Designing a minibinder for a Pseudomonas response regulator

The surface this binder covers is a mostly helical patch on a Pseudomonas response regulator transcription factor, where hydrophobic side chains lie among small, polar and acidic ones. The 73-residue binder meets it with its first and third helices.

Target sequence: MPIPTPLIAVVDDDDALLASIDSLLRSVGYEAQLFACAEDFLASENVDRTDCLMTDIHMMPGISGLELQNELANRGYKFPVIFMTAHAEVSVRNQAIDRGAIGFLVKPFNGQAILDCVEDALTRSNKNTGGNA

Starting binder: MTPRERRREVLARNARRELAELKRRNPELGRRFEAKMFREDAGRDPAFAFAEFYWLVLQVRARGKSLEDIDLD

Computed backbone of the complex, before any changes:
Amino acid sequence: MPIPTPLIAVVDDDDALLASIDSLLRSVGYEAQLFACAEDFLASENVDRTDCLMTDIHMMPGISGLELQNELANRGYKFPVIFMTAHAEVSVRNQAIDRGAIGFLVKPFNGQAILDCVEDALTRSNKNTGGNA
Amino acid sequence: MTPRERRREVLARNARRELAELKRRNPELGRRFEAKMFREDAGRDPAFAFAEFYWLVLQVRARGKSLEDIDLD
């Protein structure tokens, strides 16, 4: 079987940041789908095919990235979630980790941090699922 | 070559292309960007500097700007 190109969903209300991340991910061989809010992602046809989600924690209007993660878990999805935030407080990071977040990126982040975090998330997800199904 | 090594190579190649193009259209600005990224950052890995330059380019373009709009001082 060919190895499918990983599909990264990115949710953030900053459209310039979304475009920047899209270009970066595509430049190194990932595919990306961009959403301005959590509700648009949840309504999309691509949730089932998502290999990794990057989401802002604080989005207005709409539900938070933490609420998005909880909703995805309630629907039975298991793909890794990486949070993006301007807030570096330990309590926020610990809350995200306690809810099962694989990664945590503090804005402003560098391009290498994004790629390392995505690669790490995809690697850990494959190990946790017990290989290719 | 590992997938991680391939990604680093792609980023560096893209960064070098962008820097070379900047140097062609604006030689002084190109030299200033290169000097800022590589000279004063003791111990900085060159691959990291290239990746950060490319990330800057992507962010500037996403906002409809160009490297000429950046205040290096």

All structures and outcomes here come from a computer model, and real binding may differ. Each candidate makes one mutation in the binder and is compared with the baseline, the best design so far.

1. What happens with Glu52Asp, which shortens an acidic side chain on helix 3 that only grazes the target's Gln112? The candidate scores level with the baseline, and the mutation is not kept. Asp52 brushes the target's Asn110 instead, while the binder's Val10 gains contact with target Val28. Keeping the negative charge may be what makes the swap tolerable.

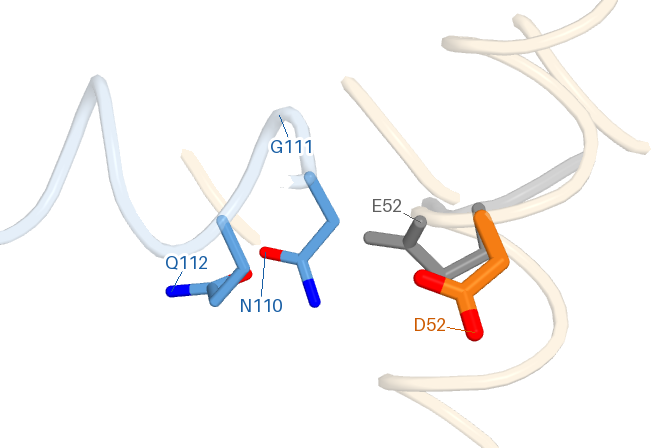
Glu52Asp beside target Asn110, Gly111 and Gln112, with the old side chain gray, the new one orange and the target's residues blue. Only one of the repeated predictions is pictured each time, with dashes for its possible hydrogen bonds; the description keeps to bonds found in a majority of the models.

2. Does Glu52Arg, which reverses the charge of the same lightly touching glutamate, help or hurt? It scores far below the baseline. Arg52 finds no steady contact with the target. So little contact is lost that the charge or length of arginine is the likelier cause.

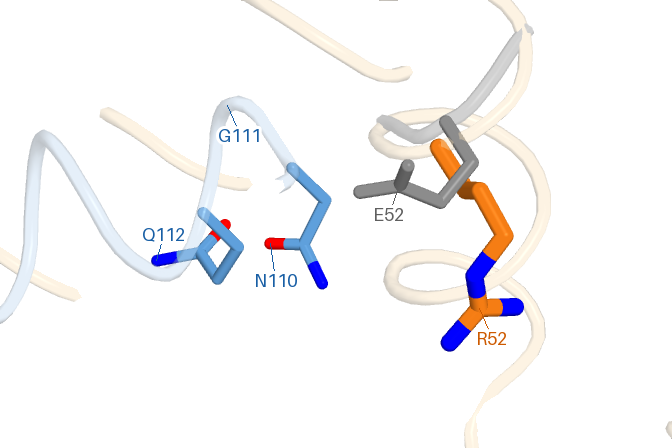
Glu52Arg with target Asn110, Gly111 and Gln112.

3. Arg63, on helix 3, forms a salt bridge with the target's Asp14 and rests against its Ala16. How does Arg63Tyr fare? This candidate scores below the baseline. Tyrosine still touches Ala16 and makes a hydrogen bond to Asp14, but a neutral hydroxyl is probably a poorer partner for that acid than a positive charge.

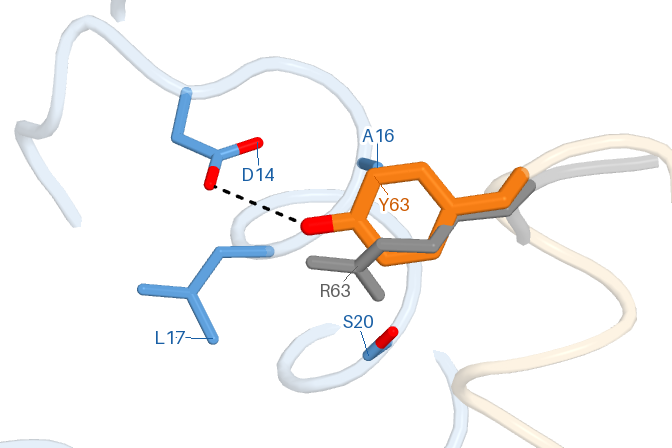
Arg63Tyr with target Asp14, Ala16, Leu17 and Ser20.

4. What does Phe48Leu do on helix 3, where the aromatic ring lies against the target's Asn110 and Gln112? It scores about even with the baseline, so phenylalanine stays. Leu48 keeps the contact with Gln112 and loses the one with Asn110, suggesting that a smaller hydrophobic group can do the job.

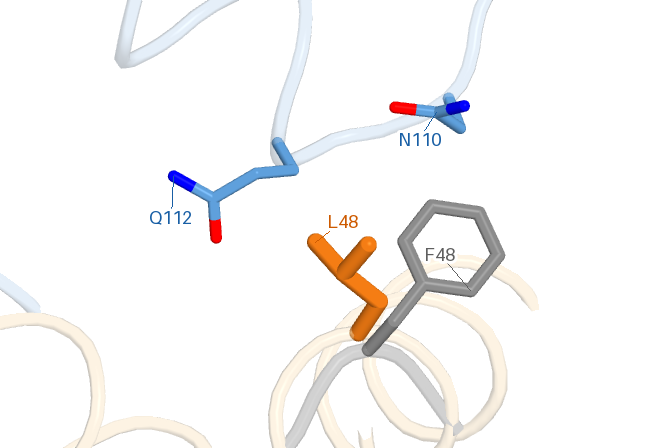
Phe48Leu with target Asn110 and Gln112.

5. Leu58, on helix 3, sits against the target's Ser23 and Leu24. What follows from Leu58Arg? The candidate scores far below the baseline, and the model can no longer place the binder with confidence. A long, charged side chain is probably hard to accommodate where two leucines met.

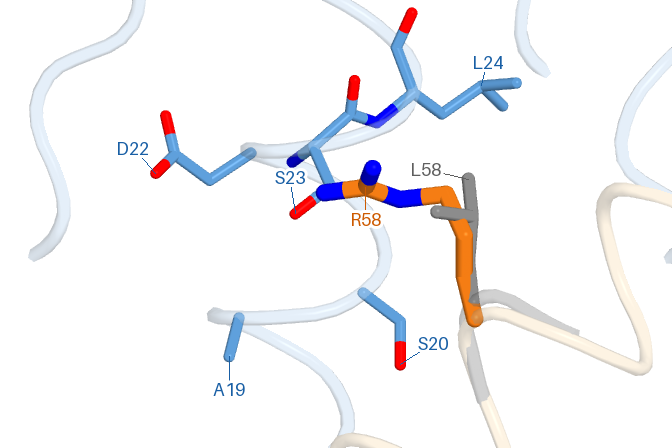
Leu58Arg, laid onto the earlier design's pose, with target Ala19, Ser20, Asp22, Ser23 and Leu24.

6. How does the design respond to Trp55Asn? This helix 3 tryptophan touches the target's Ser20, Ile21, Leu24, Phe109, Asn110, Gly111 and Ile114, and makes a hydrogen bond to the backbone of Phe109. The result scores far below the baseline, with no reliable binding pose. Small, polar asparagine presumably cannot fill the largely hydrophobic pocket that the ring occupied.

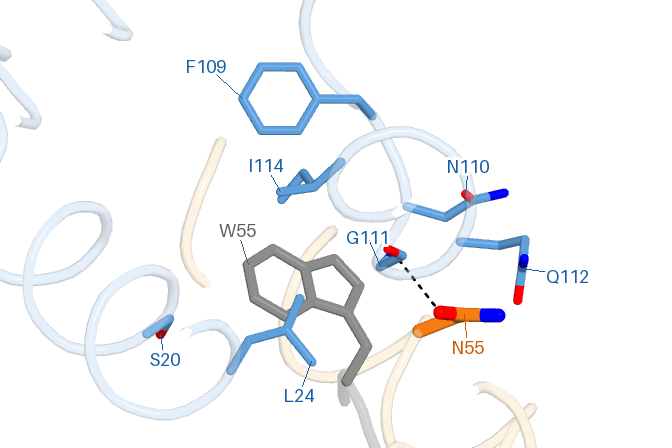
Trp55Asn with target Ser20, Leu24, Phe109, Asn110, Gly111, Gln112 and Ile114.

7. Tyr54, next along helix 3, just brushes the target's Ser27. Where does Tyr54Ile land? It scores below the baseline. Ile54 grazes target Leu24 instead, and the binder's Ala62 loses contact with target Ser20. Exchanging the ring for a branched side chain may subtly alter how the helix sits.

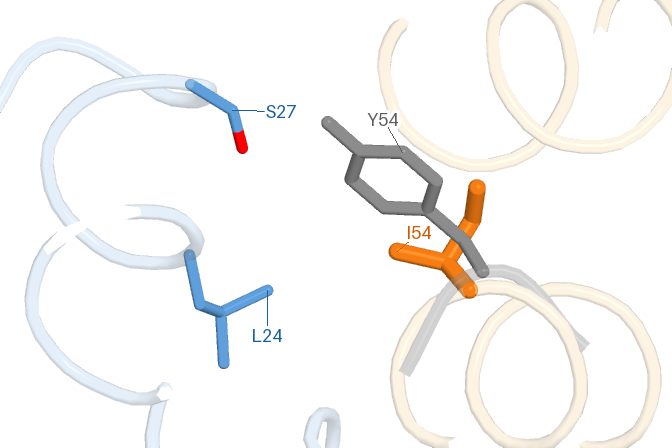
Tyr54Ile with target Leu24 and Ser27.

8. What about Glu52Leu, which puts a hydrophobic group in place of the acid that skims the target's Gln112? The candidate scores far below the baseline. Leu52 does settle against target Asn110, but the binder's Phe48 loses its contact with Gln112. The added packing apparently cannot make up for removing the carboxylate beside these polar residues.

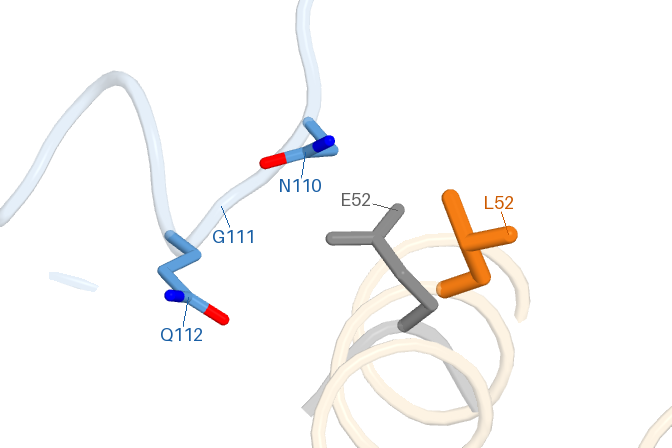
Glu52Leu with target Asn110, Gly111 and Gln112.

9. Glu52His replaces that glutamate, and its faint contact with the target's Gln112, with a polar ring. How does it compare? It scores below the baseline. His52 makes only a glancing contact with target Asn110. Histidine can form hydrogen bonds but has no negative charge, which may be the missing feature.

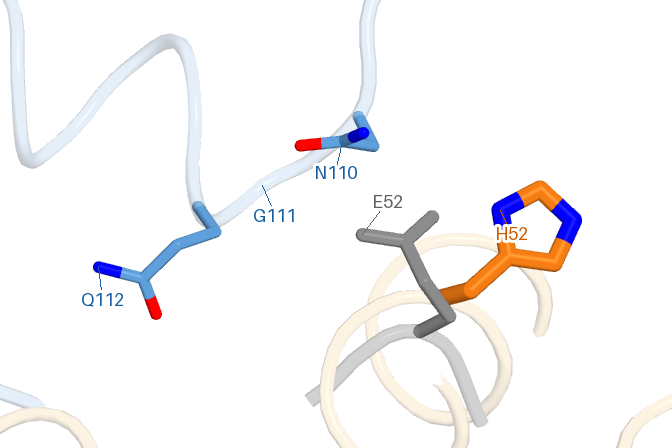
Glu52His with target Asn110, Gly111 and Gln112.

10. On helix 1, Asn14 lightly touches the target's Ser27. What does Asn14Leu bring? The candidate scores above the baseline and takes its place. Leu14 still only grazes Ser27, but contacts change elsewhere. The binder's Arg8 gains a hydrogen bond to target Gln112, its Glu52 gains one to the Gln112 backbone, and its Arg7 now packs against target Glu119. Meanwhile Arg7 lets go of target Tyr30, and Leu11 of target Leu115. Leucine favors helices more than asparagine does, so it may act by steadying helix 1.

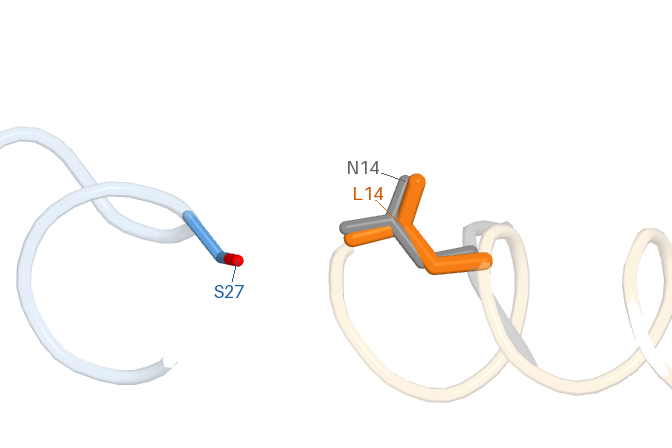
Asn14Leu with target Ser27.

11. In this baseline, Ala62 on helix 3 lies against the target's Ala16, Ala19 and Ser20. What is the effect of Ala62Leu? It scores far below the baseline, and the binder's placement becomes uncertain. Small side chains let helices approach closely, and there is probably no room here for leucine.

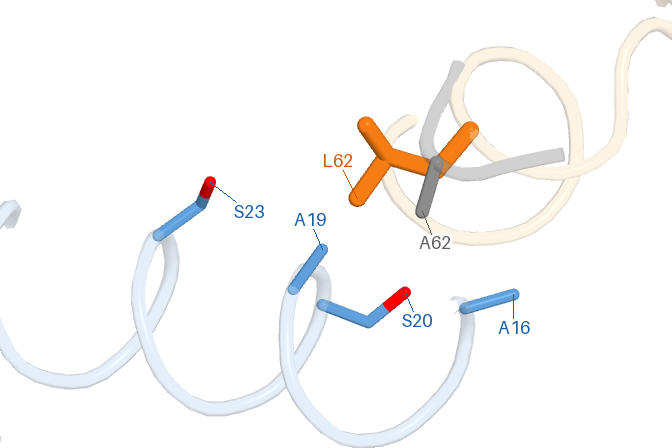
Ala62Leu with target Ala16, Ala19, Ser20 and Ser23.

12. Asp41, on helix 2, has no steady contact with the target. Does Asp41Tyr make a difference? This candidate scores above the baseline and is carried forward, along with Asn14Leu. Tyr41 just reaches the target's Asn110, while the binder's Arg8 stops packing against target Gln112 but keeps its hydrogen bond. These small changes do not clearly explain the gain.

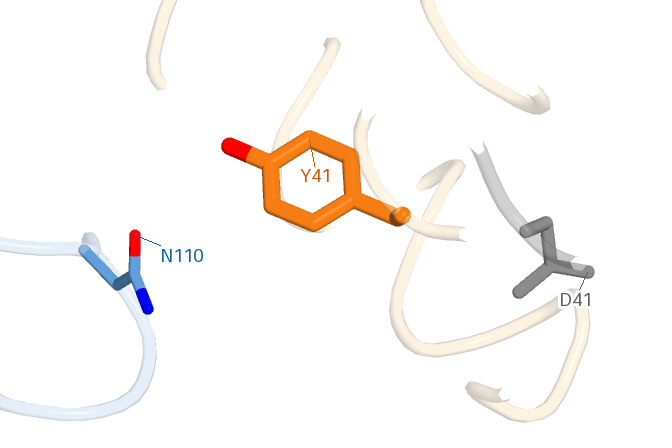
Asp41Tyr with target Asn110.

13. What comes of Leu58Met, which sets a different hydrophobic side chain where leucine meets the target's Ser23 and Leu24? It scores below the baseline. Met58 touches the same residues, so the difference may lie in shape: compact, branched leucine seems to fit better than the longer, more flexible methionine or arginine.

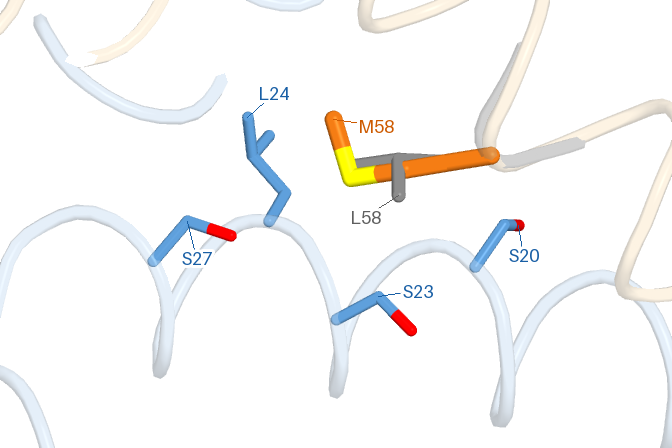
Leu58Met with target Ser20, Ser23, Leu24 and Ser27.

14. Glu52 now packs against the target's Asn110 and Gln112 and forms hydrogen bonds to the backbone of Gly111 and Gln112. How does Glu52Asn, a shorter, neutral amide, perform? The candidate scores far below the baseline. Asn52 keeps only the Asn110 contact. The binder's Arg8 also loses its hydrogen bond to Gln112, although Arg7 regains target Tyr30. Gly111 and Gln112 begin a helix, where exposed backbone NH groups often attract a carboxylate. That could explain why aspartate was tolerated earlier.

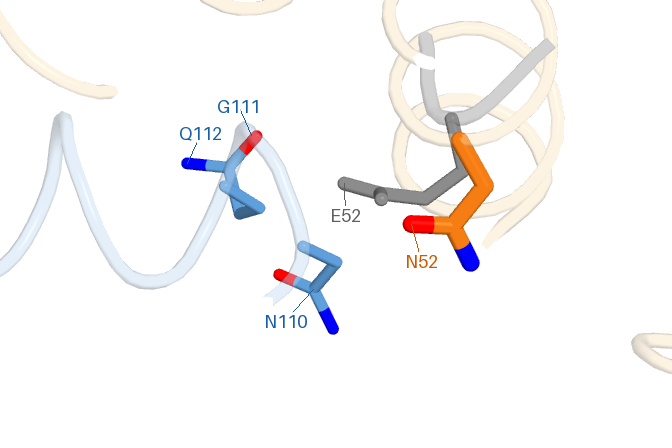
Glu52Asn with target Asn110, Gly111 and Gln112.

15. Arg4, on helix 1, began in a salt bridge with the target's Asp116 and now packs against it. What does Arg4Phe change? It scores far below the baseline. Phe4 touches both Asp116 and target Glu119, but a nonpolar ring likely suits these acids poorly, and it removes a favorable positive charge.

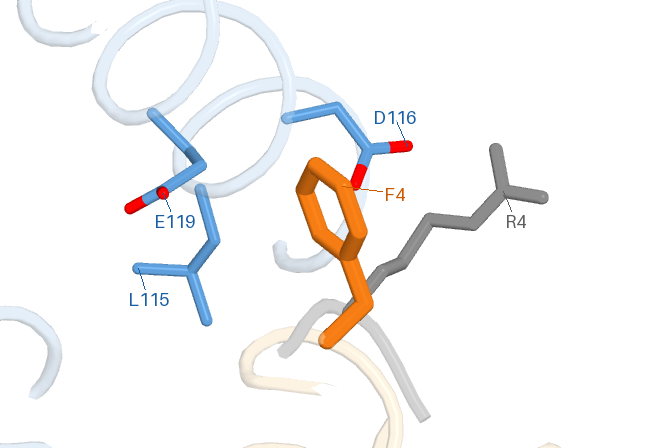
Arg4Phe with target Leu115, Asp116 and Glu119.

16. How does Glu52Tyr fare, with an aromatic ring replacing the glutamate that touches the target's Asn110 and bonds to the backbone of Gly111 and Gln112? The candidate scores far below the baseline. Tyr52 holds no steady contact, and the binder shifts, losing the hydrogen bond from its Arg8 to target Gln112 and the contact from its Ala62 to target Ser20. A bulky, neutral ring appears unable to stand in for the acid.

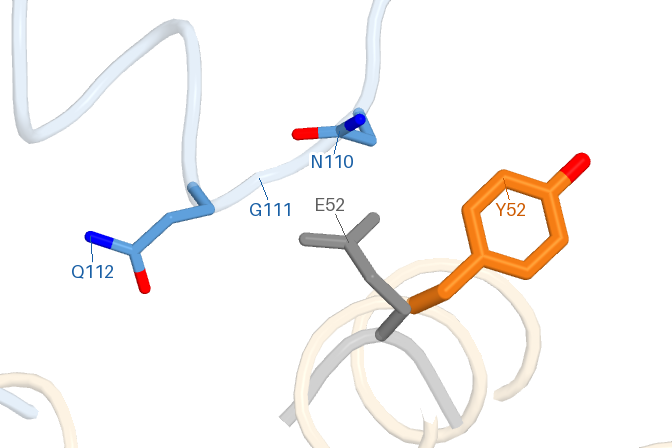
Glu52Tyr with target Asn110, Gly111 and Gln112.

The best design is candidate 12, which combines Asn14Leu and Asp41Tyr. It scores far above the starting binder, and its interface is predicted with confidence.

Final binder: MTPRERRREVLARLARRELAELKRRNPELGRRFEAKMFREYAGRDPAFAFAEFYWLVLQVRARGKSLEDIDLD

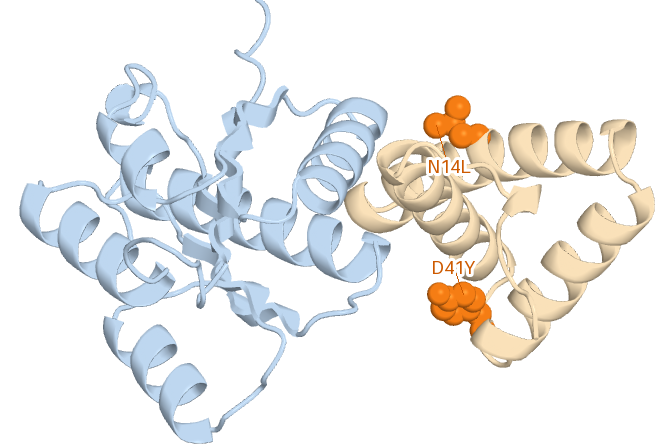
The whole final complex, with the target pale blue, the binder pale orange and the side chains that differ from the start as orange spheres.

The predictions favor a binder whose helix 3 offers a closely fitting hydrophobic face: Trp55 in the pocket around the target's Ile21, Leu24, Phe109 and Ile114, Leu58 against its Ser23 and Leu24, and a small Ala62 facing its Ala16, Ala19 and Ser20. Binder position 48 accepts phenylalanine or leucine, and position 54 prefers tyrosine to isoleucine. From helix 1, Leu11 covers the target's Leu24 and Val28.

Around this center, the model favors matched charges. Binder position 52 needs an acid near the backbone of target Gly111 and Gln112, while Arg63 pairs with target Asp14. Arg4 and Arg7 face the acidic patch of target Asp116 and Glu119, and Arg8 bonds to target Gln112. At the rim, the binder's Leu14 and Tyr41 are favored despite hardly touching the target.

The changes to avoid, by these predictions, are a small polar residue at binder position 55, longer side chains at 58, bulk at 62, neutral or positive residues at 52, and aromatic replacements for the arginines at 4 and 63.